The starting design is an antibody Fv that sits against the strands and a neighbouring loop of ubiquitin-related modifier 1 homolog, a protein from rice. All the structures and binding effects described here are computed predictions, not laboratory measurements.

The target sequence: MHLTLEFGGGLELLLEKSTKVHKVDLQPNDGDGKVVMKGLLAWVKSNLIKERPEMFLKGDSVRPGVLVLINDCDWELCGGLDAELEEKDVVVFISTLHGG

The starting design: VH: QVQLVESGGGVVRPGRSLRLSCAASGFTFRKYEMNWVRQAPGKGLEWVAYISKKGSRTYYRDSVKGRFTISRDDSKNTLYLQMNSLRTEDTAVYYCARYTTTGSGGSLDAQAMDVWGLGTTVTVSS VL: DIVMTQSPLSLSVTPGEPASISCRSSQSLLTITGNNYLDWYLQKPGHSPQLLIYLASNRASGVPDRFSGSGSGTEYTLKISRVEAEDVGVYYCMQSYDTRDTFGQGTKLEIK

Predicted complex (target, then binder):
Amino acid sequence: MHLTLEFGGGLELLLEKSTKVHKVDLQPNDGDGKVVMKGLLAWVKSNLIKERPEMFLKGDSVRPGVLVLINDCDWELCGGLDAELEEKDVVVFISTLHGG
Amino acid sequence: QVQLVESGGGVVRPGRSLRLSCAASGFTFRKYEMNWVRQAPGKGLEWVAYISKKGSRTYYRDSVKGRFTISRDDSKNTLYLQMNSLRTEDTAVYYCARYTTTGSGGSLDAQAMDVWGLGTTVTVSS
Amino acid sequence: DIVMTQSPLSLSVTPGEPASISCRSSQSLLTITGNNYLDWYLQKPGHSPQLLIYLASNRASGVPDRFSGSGSGTEYTLKISRVEAEDVGVYYCMQSYDTRDTFGQGTKLEIK
Repeated sequence: MHLTLEFGGGLELLLEKSTKVHKVDLQPNDGDGKVVMKGLLAWVKSNLIKERPEMFLKGDSVRPGVLVLINDCDWELCGGLDAELEEKDVVVFISTLHGG
Repeated sequence: QVQLVESGGGVVRPGRSLRLSCAASGFTFRKYEMNWVRQAPGKGLEWVAYISKKGSRTYYRDSVKGRFTISRDDSKNTLYLQMNSLRTEDTAVYYCARYTTTGSGGSLDAQAMDVWGLGTTVTVSS
Repeated sequence: DIVMTQSPLSLSVTPGEPASISCRSSQSLLTITGNNYLDWYLQKPGHSPQLLIYLASNRASGVPDRFSGSGSGTEYTLKISRVEAEDVGVYYCMQSYDTRDTFGQGTKLEIK
């Protein structure tokens, strides 16, 4: 499965060379060939995060204050951790600052 | 034998519509991602549109976005391209092309176009 | 979009001699898992394109072993060890790294 992952709001600083846009080629887990957001987060932790994973993740999910979009739609509208990903999906992670 | 056959090309005036069809045979159509690629007379290849295996994801080159619609009917083993508001610069041979389902190391798709149709000609002129 | 630049755009080769075609991308086509999403296609005169090489270096089924692909990142090369008359046509590189595929301009290979 081929996905585009985008990191912003300073999350890119946790990645090699502060790279914001990542094209990834994931192999689905066994059985039905599905990739869900929980699995993607685990993959990102293991393969892309170089330092301070607590700035991005809490438990099996994102840290509070991280916005997650799947094709410009808030991931909670698509099932959150159980949201199923499809070929060429764009997943955006943005750390938000609540100054106001 | 694996085969793709395009049809529906023709000569039309600017602003008109055409629908291209691509009939697939010799393979399990629903298991493949599909593309349209065009070639203007005397010019190079230009990718036009993509559709995922399930048909739930479509992508287009910018110059056709909003005018062209790629679709598939897996019950008929057929890929379509609906072309609206045609322009003279859309004049080309249109190929349907299948992405391969095999790449390095197992189930990962290489996203290479391993089977191409014969092409259908679209001419848009005044 | 990722720009693909081929060199040369035209090539005239004596039969039996080697040929080499270069393709450069405006950004890396290499994924973190080590795959280069770069293909080579041949369009013979009057025919549809045919796949020669996928993932930079893998020959498609039925492609003679005189064709080889190499490269990584932003620079890729197609080599023909001994050009034959049937190799005449236009060669295209293509990237499928981005959501929107893009082709190089094409390289026309002719026999001297």

Numbering runs sequentially along each chain, with no antibody scheme. Binder residues are marked VH or VL, and unmarked residues belong to the target.

On the strands, VL Thr31, Thr33, Asn35 and Tyr37 all hydrogen-bond to Asp25, while VL Tyr97 and Asp98 meet Lys23. On the loop, VH Arg57 forms salt bridges with Glu86 and Asp89. VH Gln111 spans both regions, hydrogen-bonding to His2, Glu87 and Lys88. This design is the first reference, meaning the best so far and the one on which new mutations are made.

The prediction for VH Asp109Tyr places it below the reference. The aspartate, in CDR-H3, hydrogen-bonds to His2 through its backbone, and the mutant has no reliable pose. Tyrosine has the same backbone atoms, so that contact alone does not explain the drop.

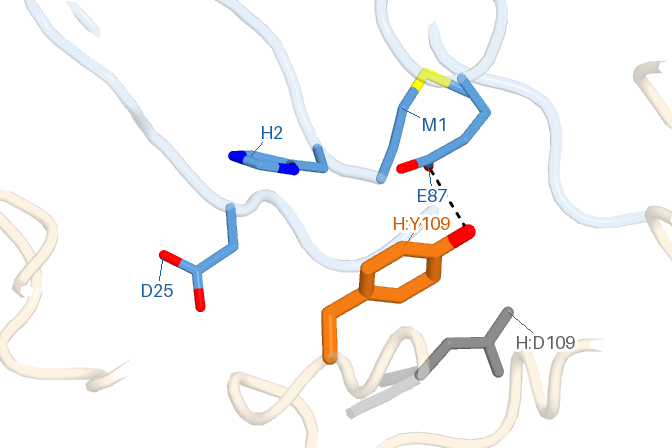
VH Asp109Tyr is shown with Met1, His2, Asp25 and Glu87, the old side chain in gray, the new in orange and target residues in blue. These views use one predicted model apiece and draw its polar contacts as dashes; the discussion ignores those that don't recur across predictions.

According to the prediction, VH Arg57Leu/Gln111Asn with VL Tyr37His/Asp98Tyr makes the binder far worse at holding the target. The original residues supply salt bridges to Glu86, Asp89 and Lys23, plus hydrogen bonds around His2. The new placement is uncertain, plausibly because so much polar pairing is disturbed at once.

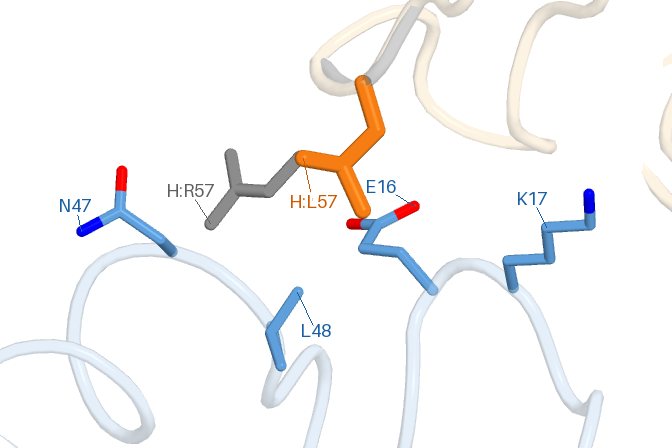
VH Arg57Leu is drawn with Glu16, Lys17, Asn47 and Leu48, the old binder overlaid on the new pose.

What VH Asp109Tyr with VL Tyr37Arg does to predicted binding is essentially nothing. In CDR-L1, VL Arg37 still rests on His2 and trades the tyrosine's hydrogen bonds for a salt bridge to Asp25. VH Tyr109 lies against Met1 and hydrogen-bonds to Glu87. Since the VH mutation hurts alone, the arginine appears to compensate, but neither is kept.

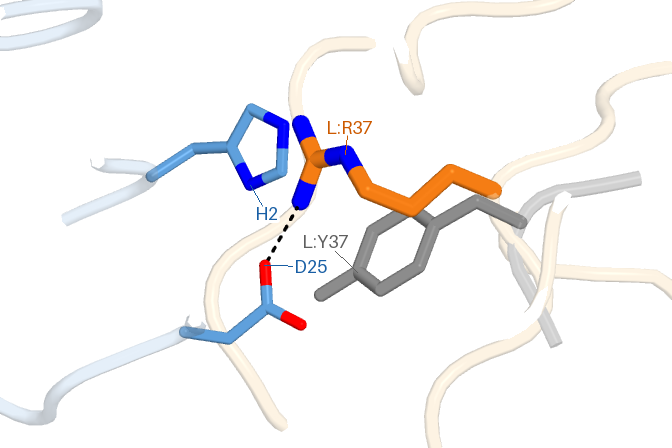
VL Tyr37Arg appears beside His2 and Asp25.

Checked in silico, VH Leu108Tyr/Asp109Gly/Gln111Ser with VL Thr31Arg looks like a large downgrade. Each replaced residue touches His2 or Asp25 in the reference, and no dependable arrangement emerges afterwards. A flexible glycine and a short serine may leave CDR-H3 poorly anchored, though the blame cannot be divided.

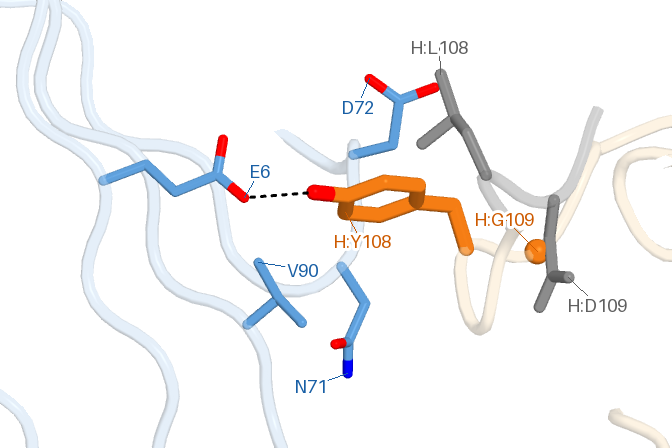
VH Leu108Tyr/Asp109Gly is shown with Glu6, Asn71, Asp72 and Val90, the old binder overlaid on the new pose.

With VH Ser56Thr and VL Ile32Thr/Tyr37Arg/Arg100Ser present, the binder's hold is expected to tighten slightly. The pose shifts. Where VL Ile32 leans on Trp43 and Leu48, the smaller, polar threonine hydrogen-bonds to His22 and pairs backbone to backbone with Lys23. VL Arg37 forms its salt bridge to Asp25, VH Thr56 preserves the hydrogen bond to Glu86, and VL position 100 has no lasting contact either way. The new strand pairing may help, but it is not tested alone. This design becomes the reference.

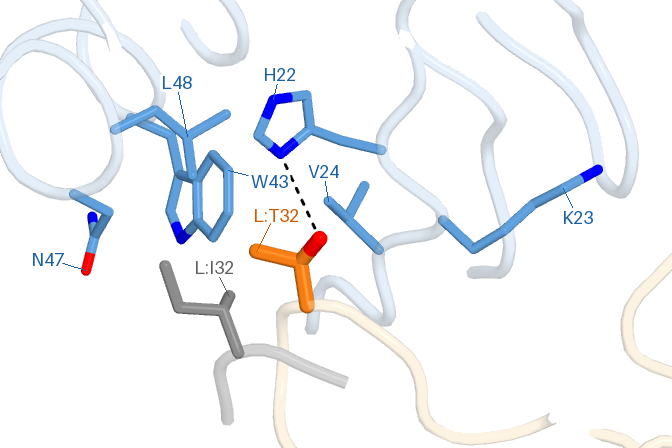
VL Ile32Thr is drawn with His22, Lys23, Trp43 and Leu48.

Modelling VL Thr31Gly/Tyr97Gln puts it far below the reference. Both original side chains press against Lys23, and the threonine also hydrogen-bonds to Asp25. The mutant cannot be placed with confidence. Removing one side chain and the other's aromatic ring probably strips support from the lysine's long hydrocarbon stem.

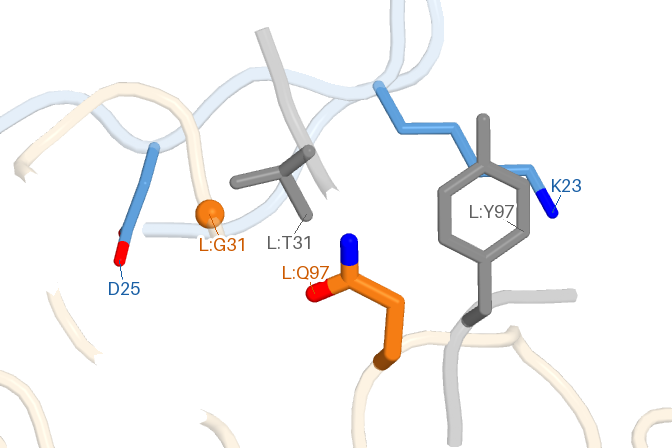
VL Thr31Gly/Tyr97Gln appears with Lys23 and Asp25.

By the prediction, VH Glu33Lys with VL Arg37Thr leaves the binder much less able to hold the target. VH Glu33 touches the like-charged Glu87, so reversing its charge looks attractive on paper. However, threonine cannot reproduce the arginine's salt bridge to Asp25. With no trustworthy pose, the two effects cannot be separated.

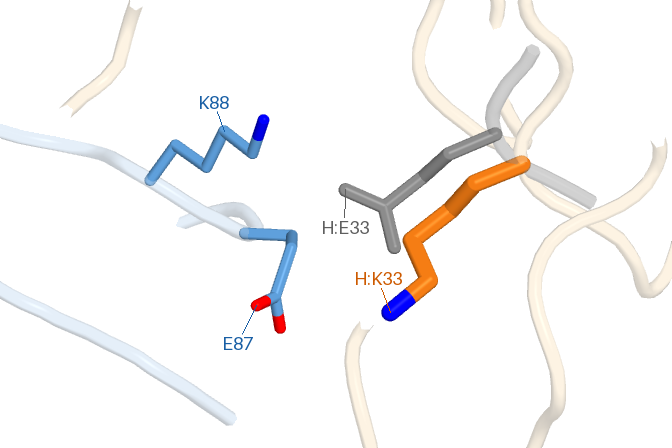
VH Glu33Lys is shown with Glu87 and Lys88.

What VH Arg57Thr does to modelled binding is reduce it sharply, leaving the pose unresolved. In the current reference this CDR-H2 arginine simply rests against Asn71, which hardly explains so large a loss. Its reach and positive charge may matter near the acidic Glu86 and Asp89 even without a steady salt bridge.

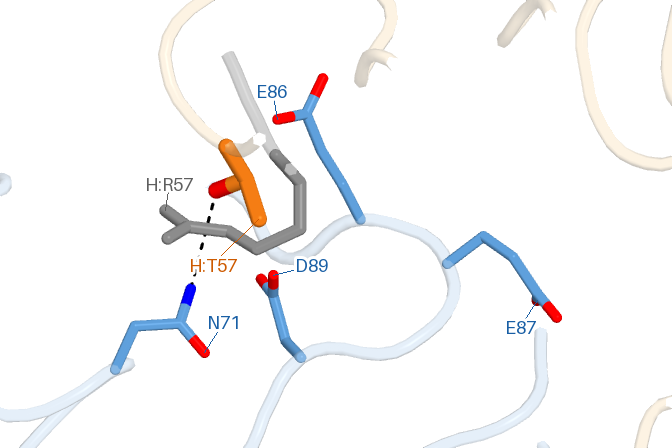
VH Arg57Thr is drawn with Asn71, Glu86, Glu87 and Asp89.

Tested computationally, VL Thr31Trp looks like a wash. The threonine touches Lys23 and hydrogen-bonds to Asp25, whereas the broad indole covers His2, Lys23, Val24 and Asp25. That hydrogen bond disappears, as does the one from VL Thr33, so extra packing may only just pay for lost polar contacts. The reference stays.

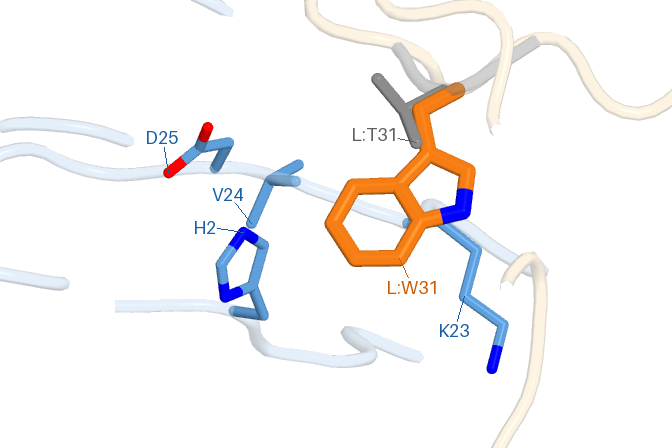
VL Thr31Trp appears with His2, Lys23, Val24 and Asp25.

Given VL Thr32Arg/Asp101Trp, the binder's grip is predicted to loosen greatly. In the reference, VL Thr32 bonds to His22 and the Lys23 backbone, and VL Asp101 forms a salt bridge with Lys88. No clear pose survives. Bulky replacements may crowd both sites, and tryptophan has no charge to offer the lysine.

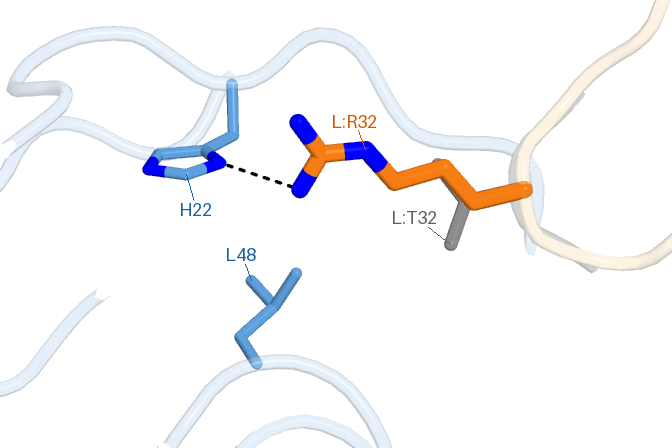
VL Thr32Arg is shown with His22 and Leu48, the old binder overlaid on the new pose.

The calculation for VL Thr31Tyr/Arg37Gln ranks it above the reference. The tyrosine spreads over His2, Lys23, Val24 and Asp25, while the glutamine only grazes His2. Asp25 loses its salt bridge to the arginine and its hydrogen bonds from VL Thr31, Thr33 and Asn35, and VL Asp98 lets go of Lys23. Aromatic cover may suit this strand surface, but tryptophan covers the same residues without a gain, so credit belongs to the pair. Both mutations carry forward.

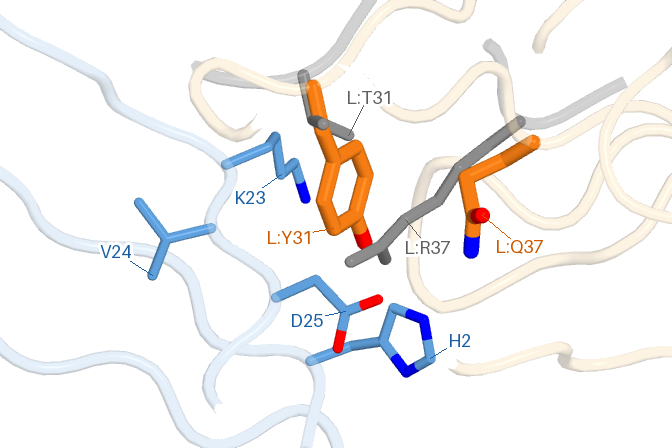
VL Thr31Tyr/Arg37Gln is drawn with His2, Lys23, Val24 and Asp25.

According to the model, VH Glu33Lys/Gln111Phe with VL Tyr31Thr/Gln37Leu makes the binder far poorer at gripping the target. This removes the newly added ring and the VH Gln111 amide that hydrogen-bonds to Glu87. Two hydrophobic replacements may fit badly in the polar surroundings of His2, though the pose is too doubtful to tell.

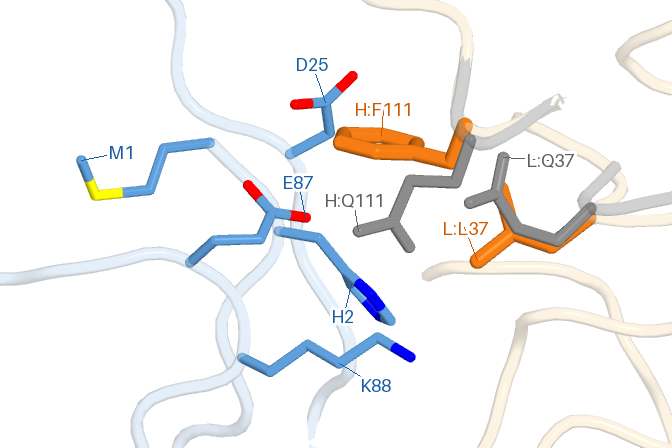
VH Gln111Phe and VL Gln37Leu appear with His2, Asp25, Glu87 and Lys88.

The computed effect of VH Leu108Tyr with VL Thr32Asp on binding is next to nothing. The leucine only brushes Gln27, whereas the tyrosine settles against Asp25. VL Asp32 keeps the bonds to the Lys23 backbone and adds packing and a hydrogen bond at His22. Other contacts fall away, including VH Tyr50 against Lys88, which may offset these gains. Neither mutation is retained.

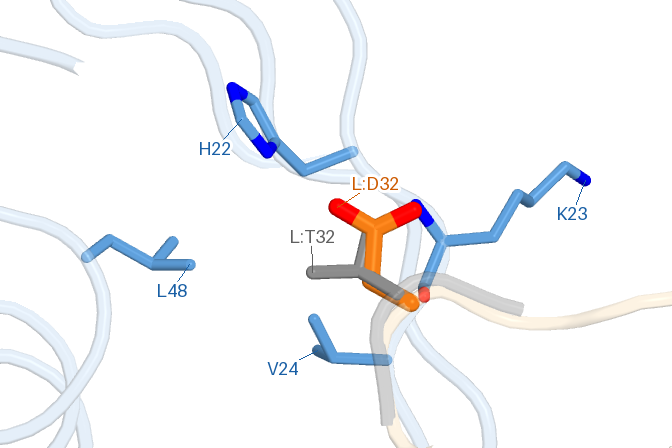
VL Thr32Asp is shown with His22, Lys23, Val24 and Leu48.

In silico, VH Gln111Val with VL Gln37Arg comes out as a downgrade. The arginine restores the Asp25 salt bridge and hydrogen-bonds to His2. The short, nonpolar valine, however, loses the glutamine's contacts with His2 and Glu87. Regaining a charge pair apparently does not make up for breaking that link.

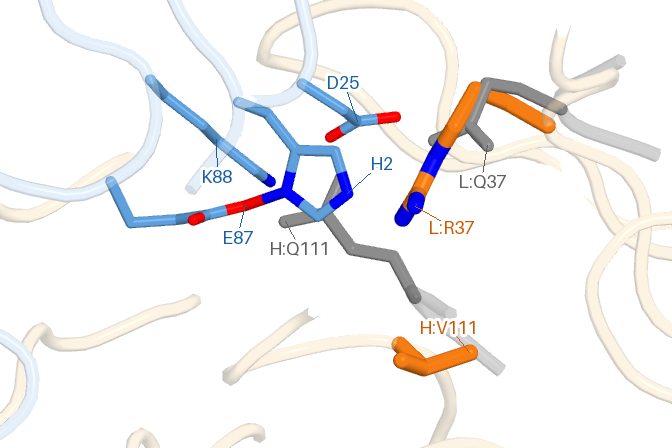
VL Gln37Arg and VH Gln111Val are drawn with His2, Asp25, Glu87 and Lys88.

With VH Ala110His in place, the binder's hold is predicted to tighten. Neither residue at this CDR-H3 position touches the target steadily, so direct contact does not explain the gain. Elsewhere, VL Ser96 and Asp98 gain backbone hydrogen bonds to Lys88, VL Asp98 recovers its salt bridge with Lys23, and VH Glu33 stops pressing on Glu87. The histidine may act by adjusting how neighbouring loops sit. This design is the new reference.

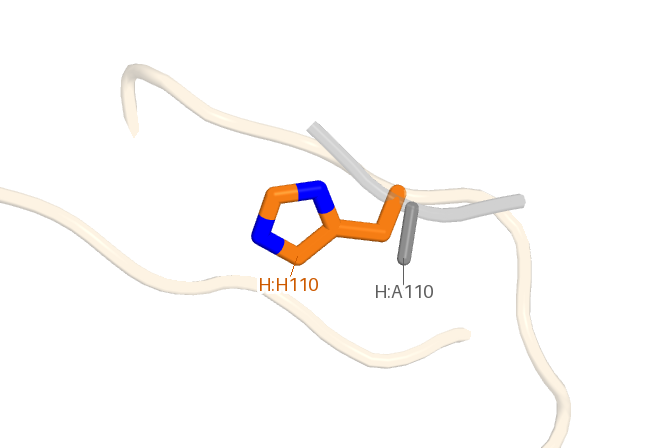
VH Ala110His is shown with no target residue near enough to draw.

Modelling VH Ser107Ile places it level with the reference, which stays unchanged. The serine skims Gln27, and the isoleucine extends that faint contact to Pro28 and Gly31. At this edge of the interface, a larger hydrophobic group probably buries too little to matter.

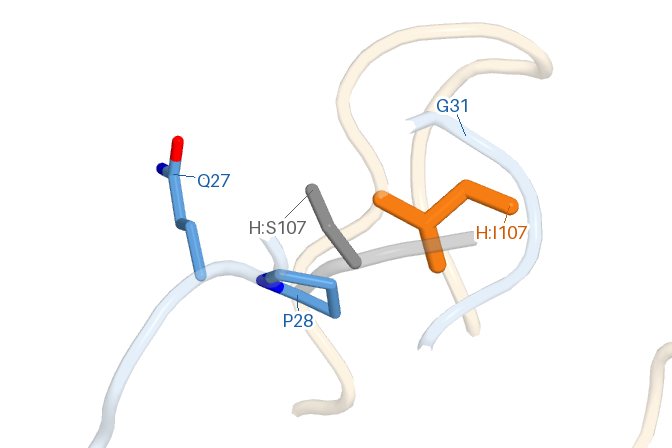
VH Ser107Ile appears with Gln27, Pro28 and Gly31.

The prediction says that VH Asp109Ala/Gln111Phe with VL Tyr31Ile/Asp98Gly makes the binder much worse at holding on. VH Ala109 loses the backbone bond to His2. VH Phe111 lies against His2 and Glu87 but cannot supply the glutamine's hydrogen bonds. VL Ile31 stays on the strand without reaching His2, and VL Gly98 gives up the Lys23 salt bridge and the bond to Lys88. Packing seems a poor substitute for these polar links.

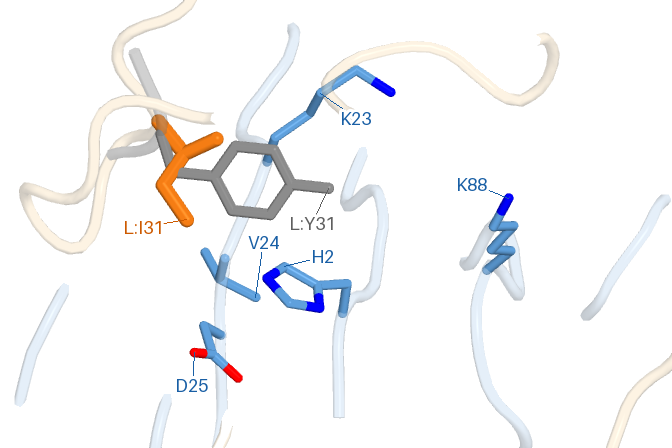
VL Tyr31Ile is drawn with His2, Lys23, Val24, Asp25 and Lys88.

What VH Gln111Val with VL Tyr31Thr/Gln37Arg/Tyr97Phe does to predicted binding is reduce it. VL Arg37 forms salt bridges with Asp25 and Glu87, VL Thr31 hydrogen-bonds to Asp25, and VL Phe97 stays against Lys23. Yet the valine merely leans on Glu87, and the aromatic cover over His2 and Val24 is gone. Those losses plausibly outweigh the new charge pairs.

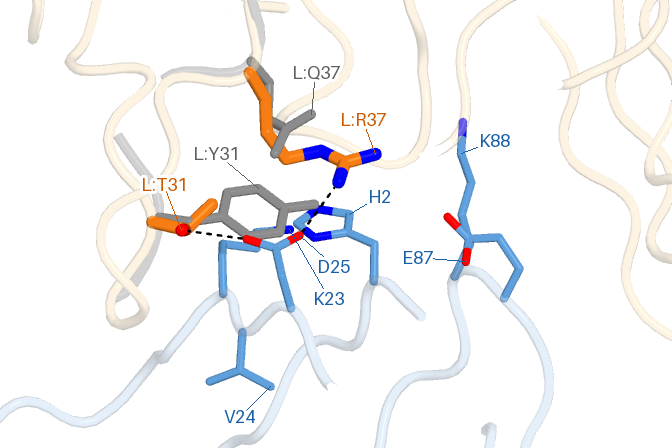
VL Tyr31Thr/Gln37Arg is shown with His2, Lys23, Val24, Asp25 and Glu87.

The best design overall carries VH Ser56Thr/Ala110His and VL Thr31Tyr/Ile32Thr/Tyr37Gln/Arg100Ser. It is predicted to bind far better than the start, with moderate confidence in the modelled interface.

Its sequence: VH: QVQLVESGGGVVRPGRSLRLSCAASGFTFRKYEMNWVRQAPGKGLEWVAYISKKGTRTYYRDSVKGRFTISRDDSKNTLYLQMNSLRTEDTAVYYCARYTTTGSGGSLDHQAMDVWGLGTTVTVSS VL: DIVMTQSPLSLSVTPGEPASISCRSSQSLLYTTGNNQLDWYLQKPGHSPQLLIYLASNRASGVPDRFSGSGSGTEYTLKISRVEAEDVGVYYCMQSYDTSDTFGQGTKLEIK

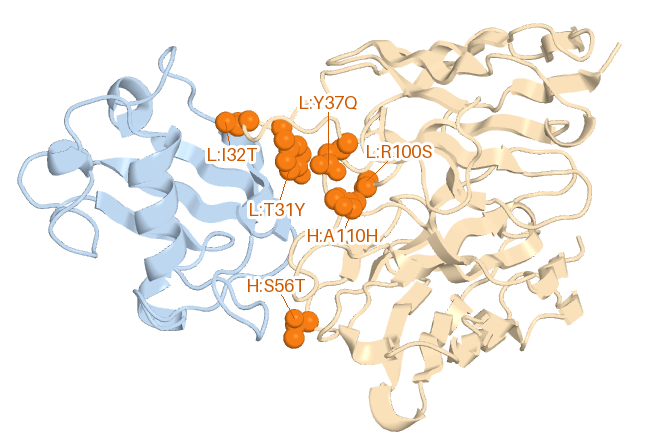
The final complex shows the target in pale blue and the binder in pale orange, with side chains changed from the start as orange spheres.

On this target's strands, the predictions favor tyrosine at VL 31, lying across His2, Lys23 and Val24, paired with glutamine at VL 37. They favor a small polar residue at VL 32 that can bond to the Lys23 backbone, with an aromatic ring at VL 97 and an aspartate at VL 98 meeting the same lysine. Toward the acidic loop, they favor a long, positive arginine at VH 57 and a glutamine at VH 111 that links His2 to Glu87 and Lys88. Histidine at VH 110 helps, apparently indirectly.

The clearest mutations to avoid are VH Arg57Thr and VH Asp109Tyr on its own. Every design replacing VH Gln111 or putting lysine at VH 33 also falls behind, though always alongside other mutations. Extra bulk at VH 107 or 108 shows no benefit. Overall, the predictions favor broad packing on the strands, provided the polar links to His2 and the neighbouring loop stay intact.